The starting design is a 91-residue minibinder that lays two helices against a DUF2442 domain-containing protein from Bacillales.

Target sequence: MREILKARPLPILDGWLICEFDNGEKRLVDIKPSMEGVLEKLHNPEEFKKVYIDKDAGTVAWPEDLHIDPDTLYSRGIEIKEVEILSKSYNELKQSDEWKDIV

Starting binder: SYPSFVDMIYDLARKGANLFDDAKMLDRKIKKAGGKRRRKIIRKHRKVVKLALQIMYTLNRLVGSSGGDPKAARYVKRTIKELERLQKLYQ

The binder's first helix runs from a hydrophobic patch at target Ile18 and Ile80, past Tyr90, to Trp99. Its second returns along target Leu86 and Ile78, ending in a loop near target Lys32. All structures and effects on binding here are computed judgments about a modelled interface, not measurements.

## Asn18Phe

Binder Asn18, in the first helix, lies against target Tyr90 and hydrogen-bonds to it. If tested, Asn18Phe is predicted to come out level with the start, which remains the working design. Phenylalanine keeps the packing without the hydrogen bond, suggesting that the bond matters little.

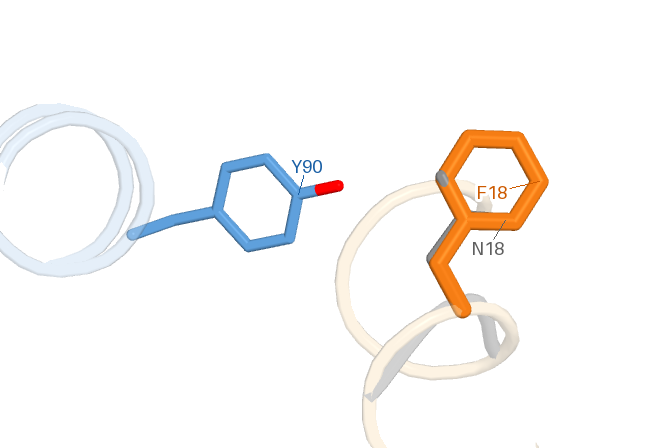
Asn18Phe beside target Tyr90, with the old side chain gray, the new one orange and the target blue. These views use one predicted model apiece and draw its polar contacts as dashes; some don't hold up in repeat predictions, and the text doesn't count them.

## Lys47Ser and Ile55His

In the second helix, Lys47 pairs with target Glu98 and Ile55 touches target Leu86. Together, the changes probably improve binding, as modelled, and both are carried forward. Ser47 gives up the salt bridge and His55 keeps the packing, while binder Met25 and Leu26 gain contact with target Trp99. That added burial may explain the gain, though neither change can be credited alone.

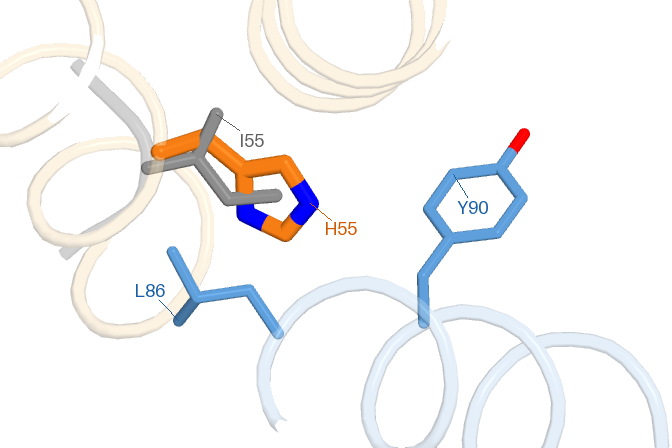
Ile55His with target Leu86 and Tyr90.

## Lys15Gln and Leu51Lys

Binder Lys15 hydrogen-bonds to target Ser87, Leu51 touches target Ser89, and both lean on target Tyr90. The changes leave predicted binding neither stronger nor weaker and are set aside. Gln15 keeps both partners, while Lys51 hydrogen-bonds to target Ser89 and reaches Leu93, apparently an even trade.

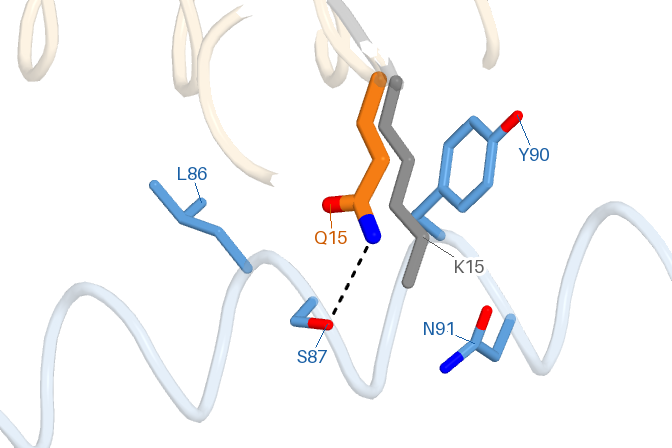
Lys15Gln among target Leu86, Ser87, Tyr90 and Asn91.

## Ile41Leu

Binder Ile41, early in the second helix, rests on target Ile102. Predicted affinity with leucine is compromised, so isoleucine stays. Leu41 keeps that contact, but binder Met25 loses target Val103, and binder Arg37 loses target Asp101 and Ile102. The different branching may unsettle the target's tail.

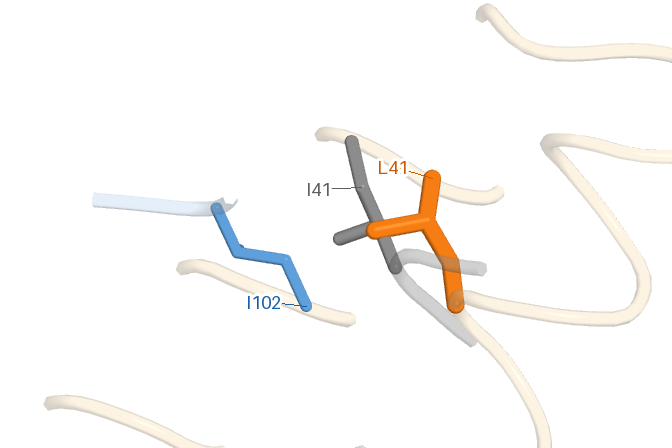
Ile41Leu against target Ile102.

## Thr58Ile

Binder Thr58, late in the second helix, touches target Leu86. With Thr58Ile, the working design is expected to be outperformed, and the change is kept. Ile58 spans target Glu82, Val83 and Leu86. Exchanging a hydroxyl for more hydrocarbon likely suits this largely nonpolar surface, even though binder Arg61 loses its salt bridge to target Glu82.

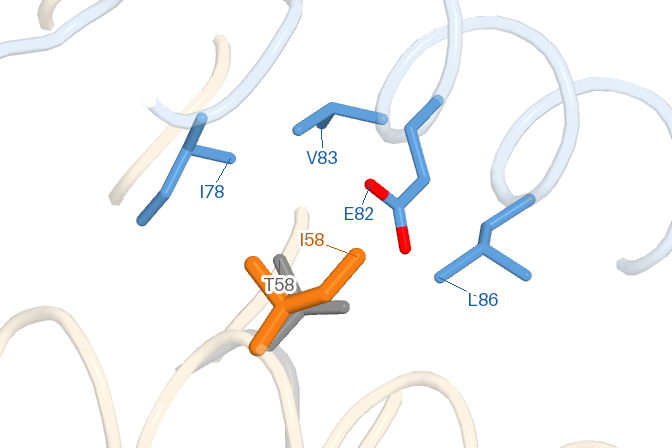
Thr58Ile among target Ile78, Glu82, Val83 and Leu86.

## Ser65Met

Binder Ser65, in the loop after the second helix, only grazes target Trp16, Asp30 and Lys32. Ser65Met is predicted to come out behind the working design. Methionine finds no lasting partner, so it may add bulk with nothing to bury it against.

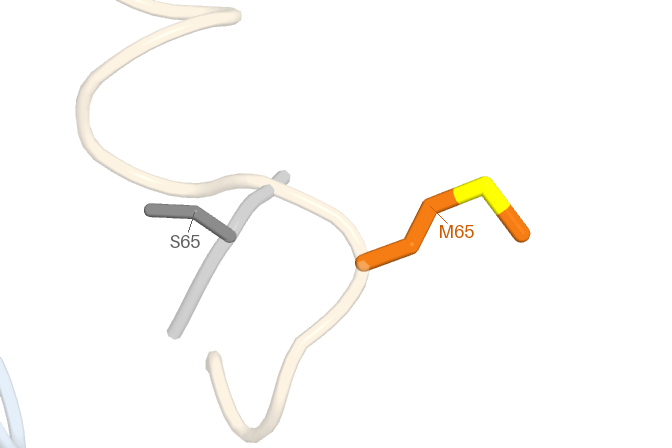
Ser65Met, with the old binder laid onto the new pose and no target residue close enough to draw.

## Ser65Ile

The same serine, at the fringe of target Trp16 and Asp30, now becomes isoleucine. In the model, this greatly impairs binding. Ile65 makes no stable contact, and binder Phe5 and Met8 slip off target Ile80. A beta-branched residue may strain the loop and shift the binder's seating.

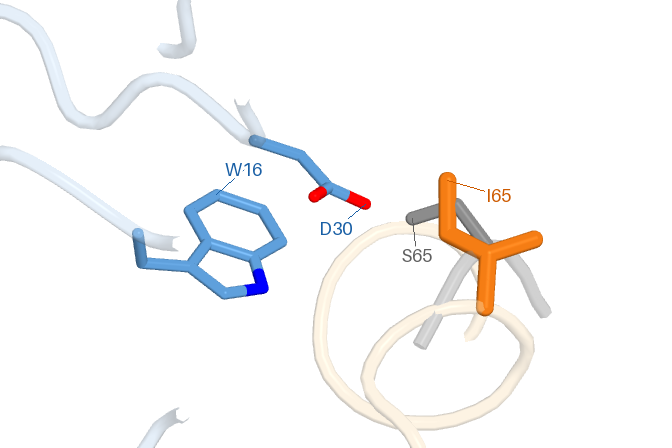
Ser65Ile near target Trp16 and Asp30.

## Ser65Gly

Glycine removes the side chain from this position bordering target Trp16, Asp30 and Lys32. The change renders the binder neither more nor less potent in predicted binding, and serine stays. Gly65 holds nothing on the target, suggesting that serine's small size matters more than its hydroxyl.

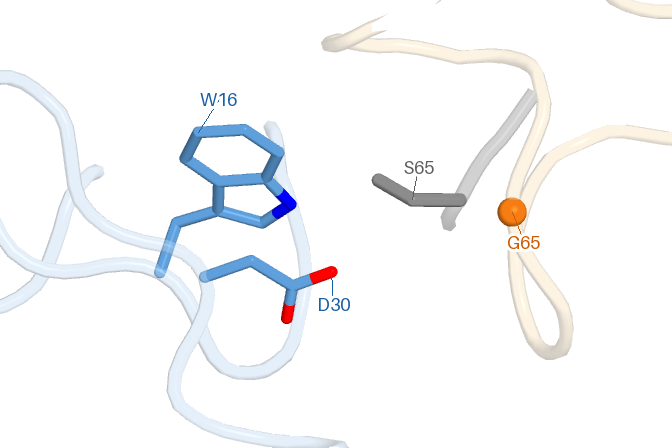
Ser65Gly near target Trp16 and Asp30.

## Arg61Tyr and Ser65Ala

Binder Arg61 lies on target Ile78, while Ser65 skims the surface around target Trp16. Predicted affinity for the pair of changes is severely compromised. Both new residues touch target Trp16, and the Ala65 backbone hydrogen-bonds to target Lys32, but binder Phe5 and Met8 leave target Ile80. The local gains may come at the expense of the first helix's fit.

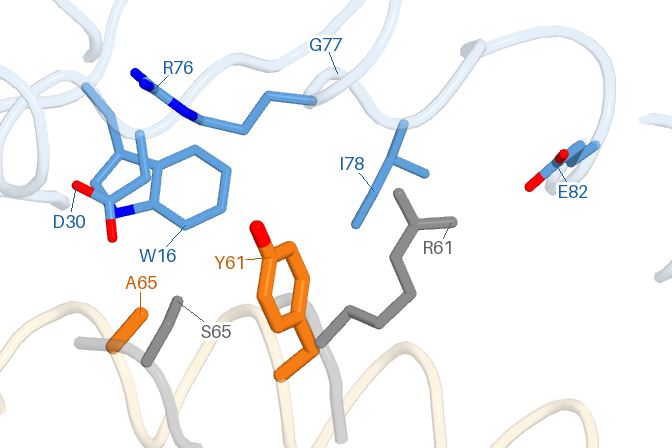
Arg61Tyr and Ser65Ala with target Trp16, Asp30, Ile78 and Glu82.

## Leu26Phe and Arg37Ile

Binder Leu26 touches target Trp99, and Arg37 bonds to target Asp101 and the Ile102 backbone. If these changes go ahead, the working design is expected to remain the better binder. Phe26 adds contact with target Ile102, but Ile37 has no partner, and binder Lys40 also loses target Asp101. Crowding or the lost charge pairing could be responsible.

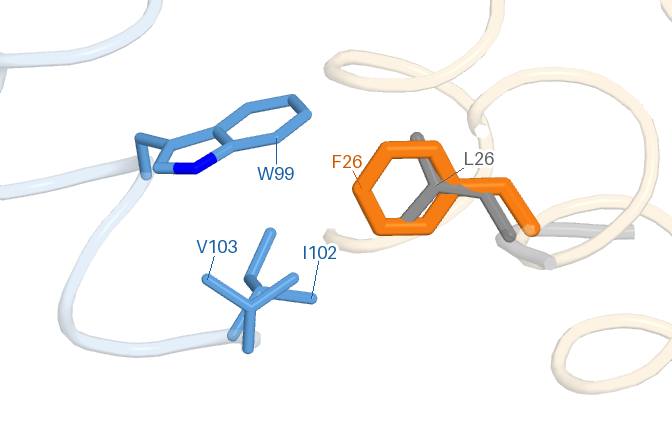
Leu26Phe beside target Trp99, Ile102 and Val103.

## Lys15Gln and Met25Lys

In the first helix, Lys15 meets target Ser87 and Tyr90, and Met25 covers target Trp99 and Val103. This variant is predicted to finish level with the working design and is not kept. Gln15 retains its partners, Lys25 disengages, and binder Arg37 loses its bonds to the target's tail. Those peripheral contacts therefore seem dispensable.

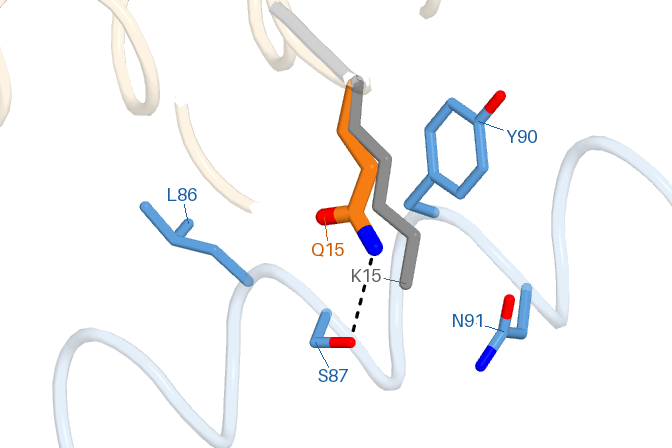
Lys15Gln with target Leu86, Ser87, Tyr90 and Asn91.

## Ser65His

Histidine replaces the loop serine that brushes target Trp16, Asp30 and Lys32. The prediction is that it impairs binding. His65 hydrogen-bonds to target Asp30, yet binder Phe5 and Met8 again lose target Ile80. A new bond apparently cannot pay for bulk here.

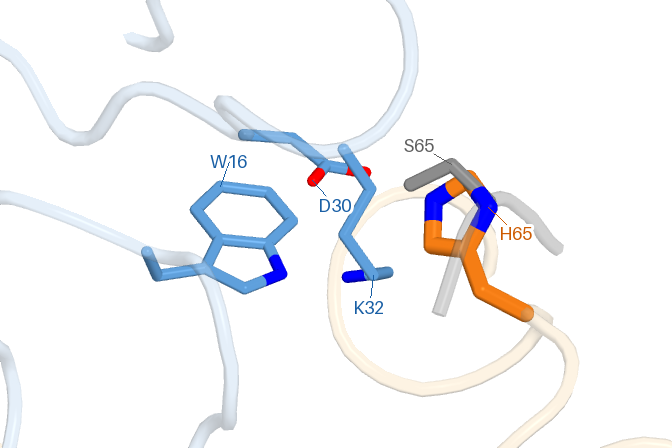
Ser65His among target Trp16, Asp30 and Lys32.

## Gln54Glu

Binder Gln54, in the second helix, rests against target Leu86. Gln54Glu leaves the binder about as potent in computed binding, so glutamine stays. Glutamate keeps the same contact, which probably depends on the methylene groups the two share.

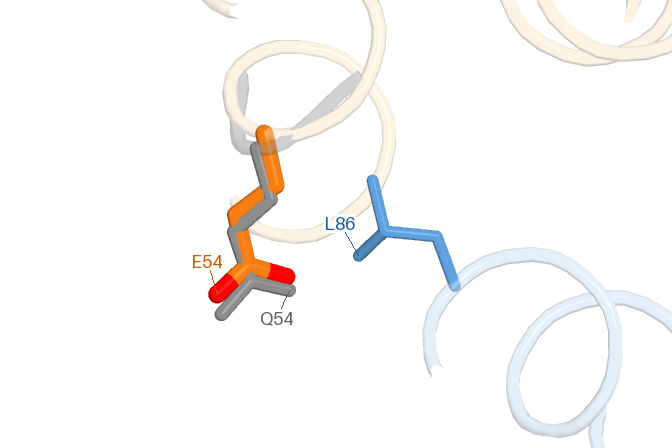
Gln54Glu against target Leu86.

## Arg37Phe and Gln54Trp

Binder Arg37 holds target Asp101 and the Ile102 backbone, while Gln54 touches target Leu86. Modelled affinity with the two aromatics is reduced. Phe37 finds no partner, whereas Trp54 hydrogen-bonds to target Glu82 and covers Ile85 and Leu86. Binder Phe5 and Met8 come off target Ile80, which may outweigh the new packing.

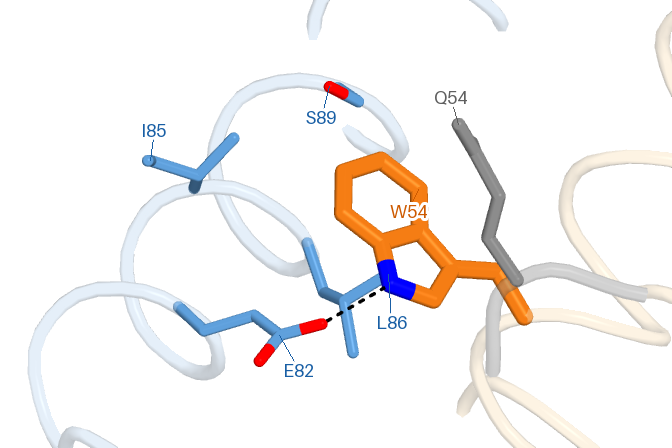
Gln54Trp among target Glu82, Ile85, Leu86 and Ser89.

## His55Phe and Leu62Phe

Binder His55 sits on target Leu86, and Leu62 on target Trp16 and Ile78. Against this variant, the working design is expected to be by far the better binder. Phe55 adds target Tyr90 and Phe62 adds target Leu28, but binder Ile58 loses target Val83, and Phe5 and Met8 lose target Ile80. One or both rings may wedge the helices out of place.

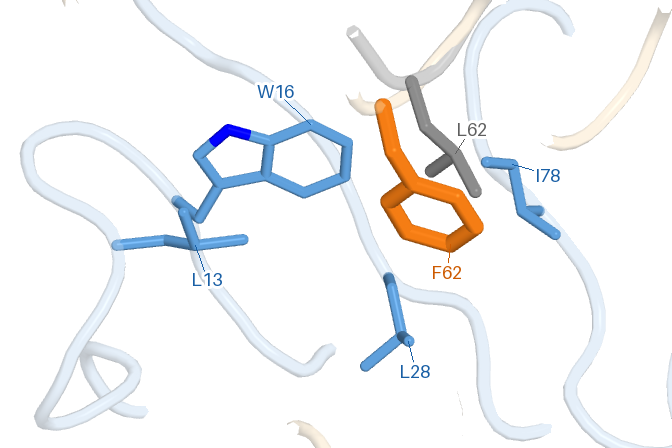
Leu62Phe with target Leu13, Trp16, Leu28 and Ile78.

## Lys29Phe and Arg61Ile

Binder Lys29, late in the first helix, hardly reaches target Ile102, and Arg61 lies along target Ile78. The variant is predicted to fall far behind the working design. Both replacements pack against those same partners, so local contacts do not explain the drop, although binder Phe5 and Met8 again leave target Ile80.

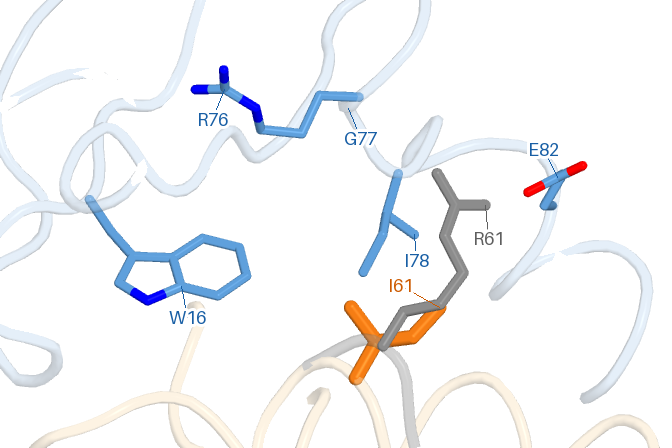
Arg61Ile near target Trp16, Arg76, Ile78 and Glu82.

## Gly68Gln and Asp69His

Binder Gly68 and Asp69 are loop residues with no lasting hold on the target. Changing both is predicted to improve binding, and the pair joins the working design. Gln68 hydrogen-bonds to the side chain and backbone of target Asp14, and His69 to the backbone of target Ile12. These bonds likely anchor the loop, and removing a negative charge near target Asp14 may also help.

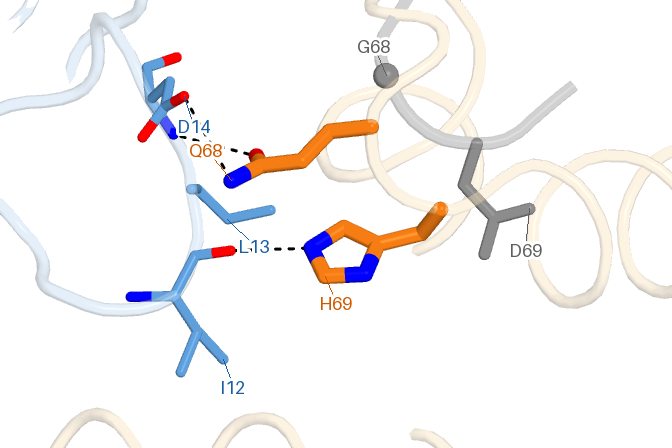
Gly68Gln and Asp69His beside target Ile12, Leu13 and Asp14.

## Leu19Phe and Gln68Ile

Binder Leu19, in the first helix, touches target Tyr90, while Gln68 bonds to target Asp14. The changes render the binder far less potent in predicted binding. Phe19 adds target Leu93, and Ile68 trades its hydrogen bonds for packing against target Ile12 and Leu13. Binder Phe5 also leaves target Ile18 and Ile80. Losing the polar anchor is a plausible cause, but the larger ring may contribute.

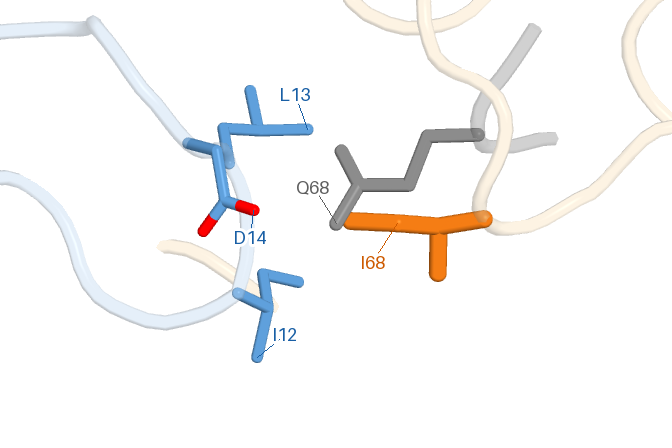
Gln68Ile beside target Ile12, Leu13 and Asp14.

## What the predictions favor

The best design carries Lys47Ser, Ile55His, Thr58Ile, Gly68Gln and Asp69His. It is predicted to bind far better than the start, with a confidently modelled interface.

Final binder: SYPSFVDMIYDLARKGANLFDDAKMLDRKIKKAGGKRRRKIIRKHRSVVKLALQHMYILNRLVGSSGQHPKAARYVKRTIKELERLQKLYQ

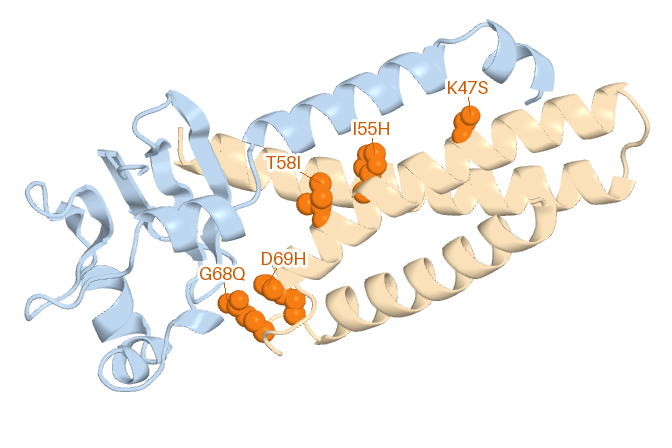
The final complex, with the target pale blue, the binder pale orange and side chains that differ from the start as orange spheres.

The predictions favor a hydrophobic strip along both helices: binder Phe5 and Met8 on target Ile80, Leu19 on target Tyr90, Leu26 on target Trp99, Ile41 on target Ile102, Ile58 on target Val83, and Leu62 on target Trp16 and Ile78. Polar partners flank it, with binder Asp22 pairing with target Lys94, Lys40 with target Asp101, and hydrogen-bonding side chains at 68 and 69 holding target Asp14 and Ile12. Binder positions 15, 18, 25 and 51 tolerate the changes tried, as 54 does glutamate.

They also favor keeping binder position 65 as small as serine or glycine, and retaining Arg37 and Arg61, although these arginines are replaced only alongside other changes. The main thing to avoid is added bulk that wins a local contact while drawing binder Phe5 off target Ile80, a shift that repeatedly accompanies weaker predicted binding.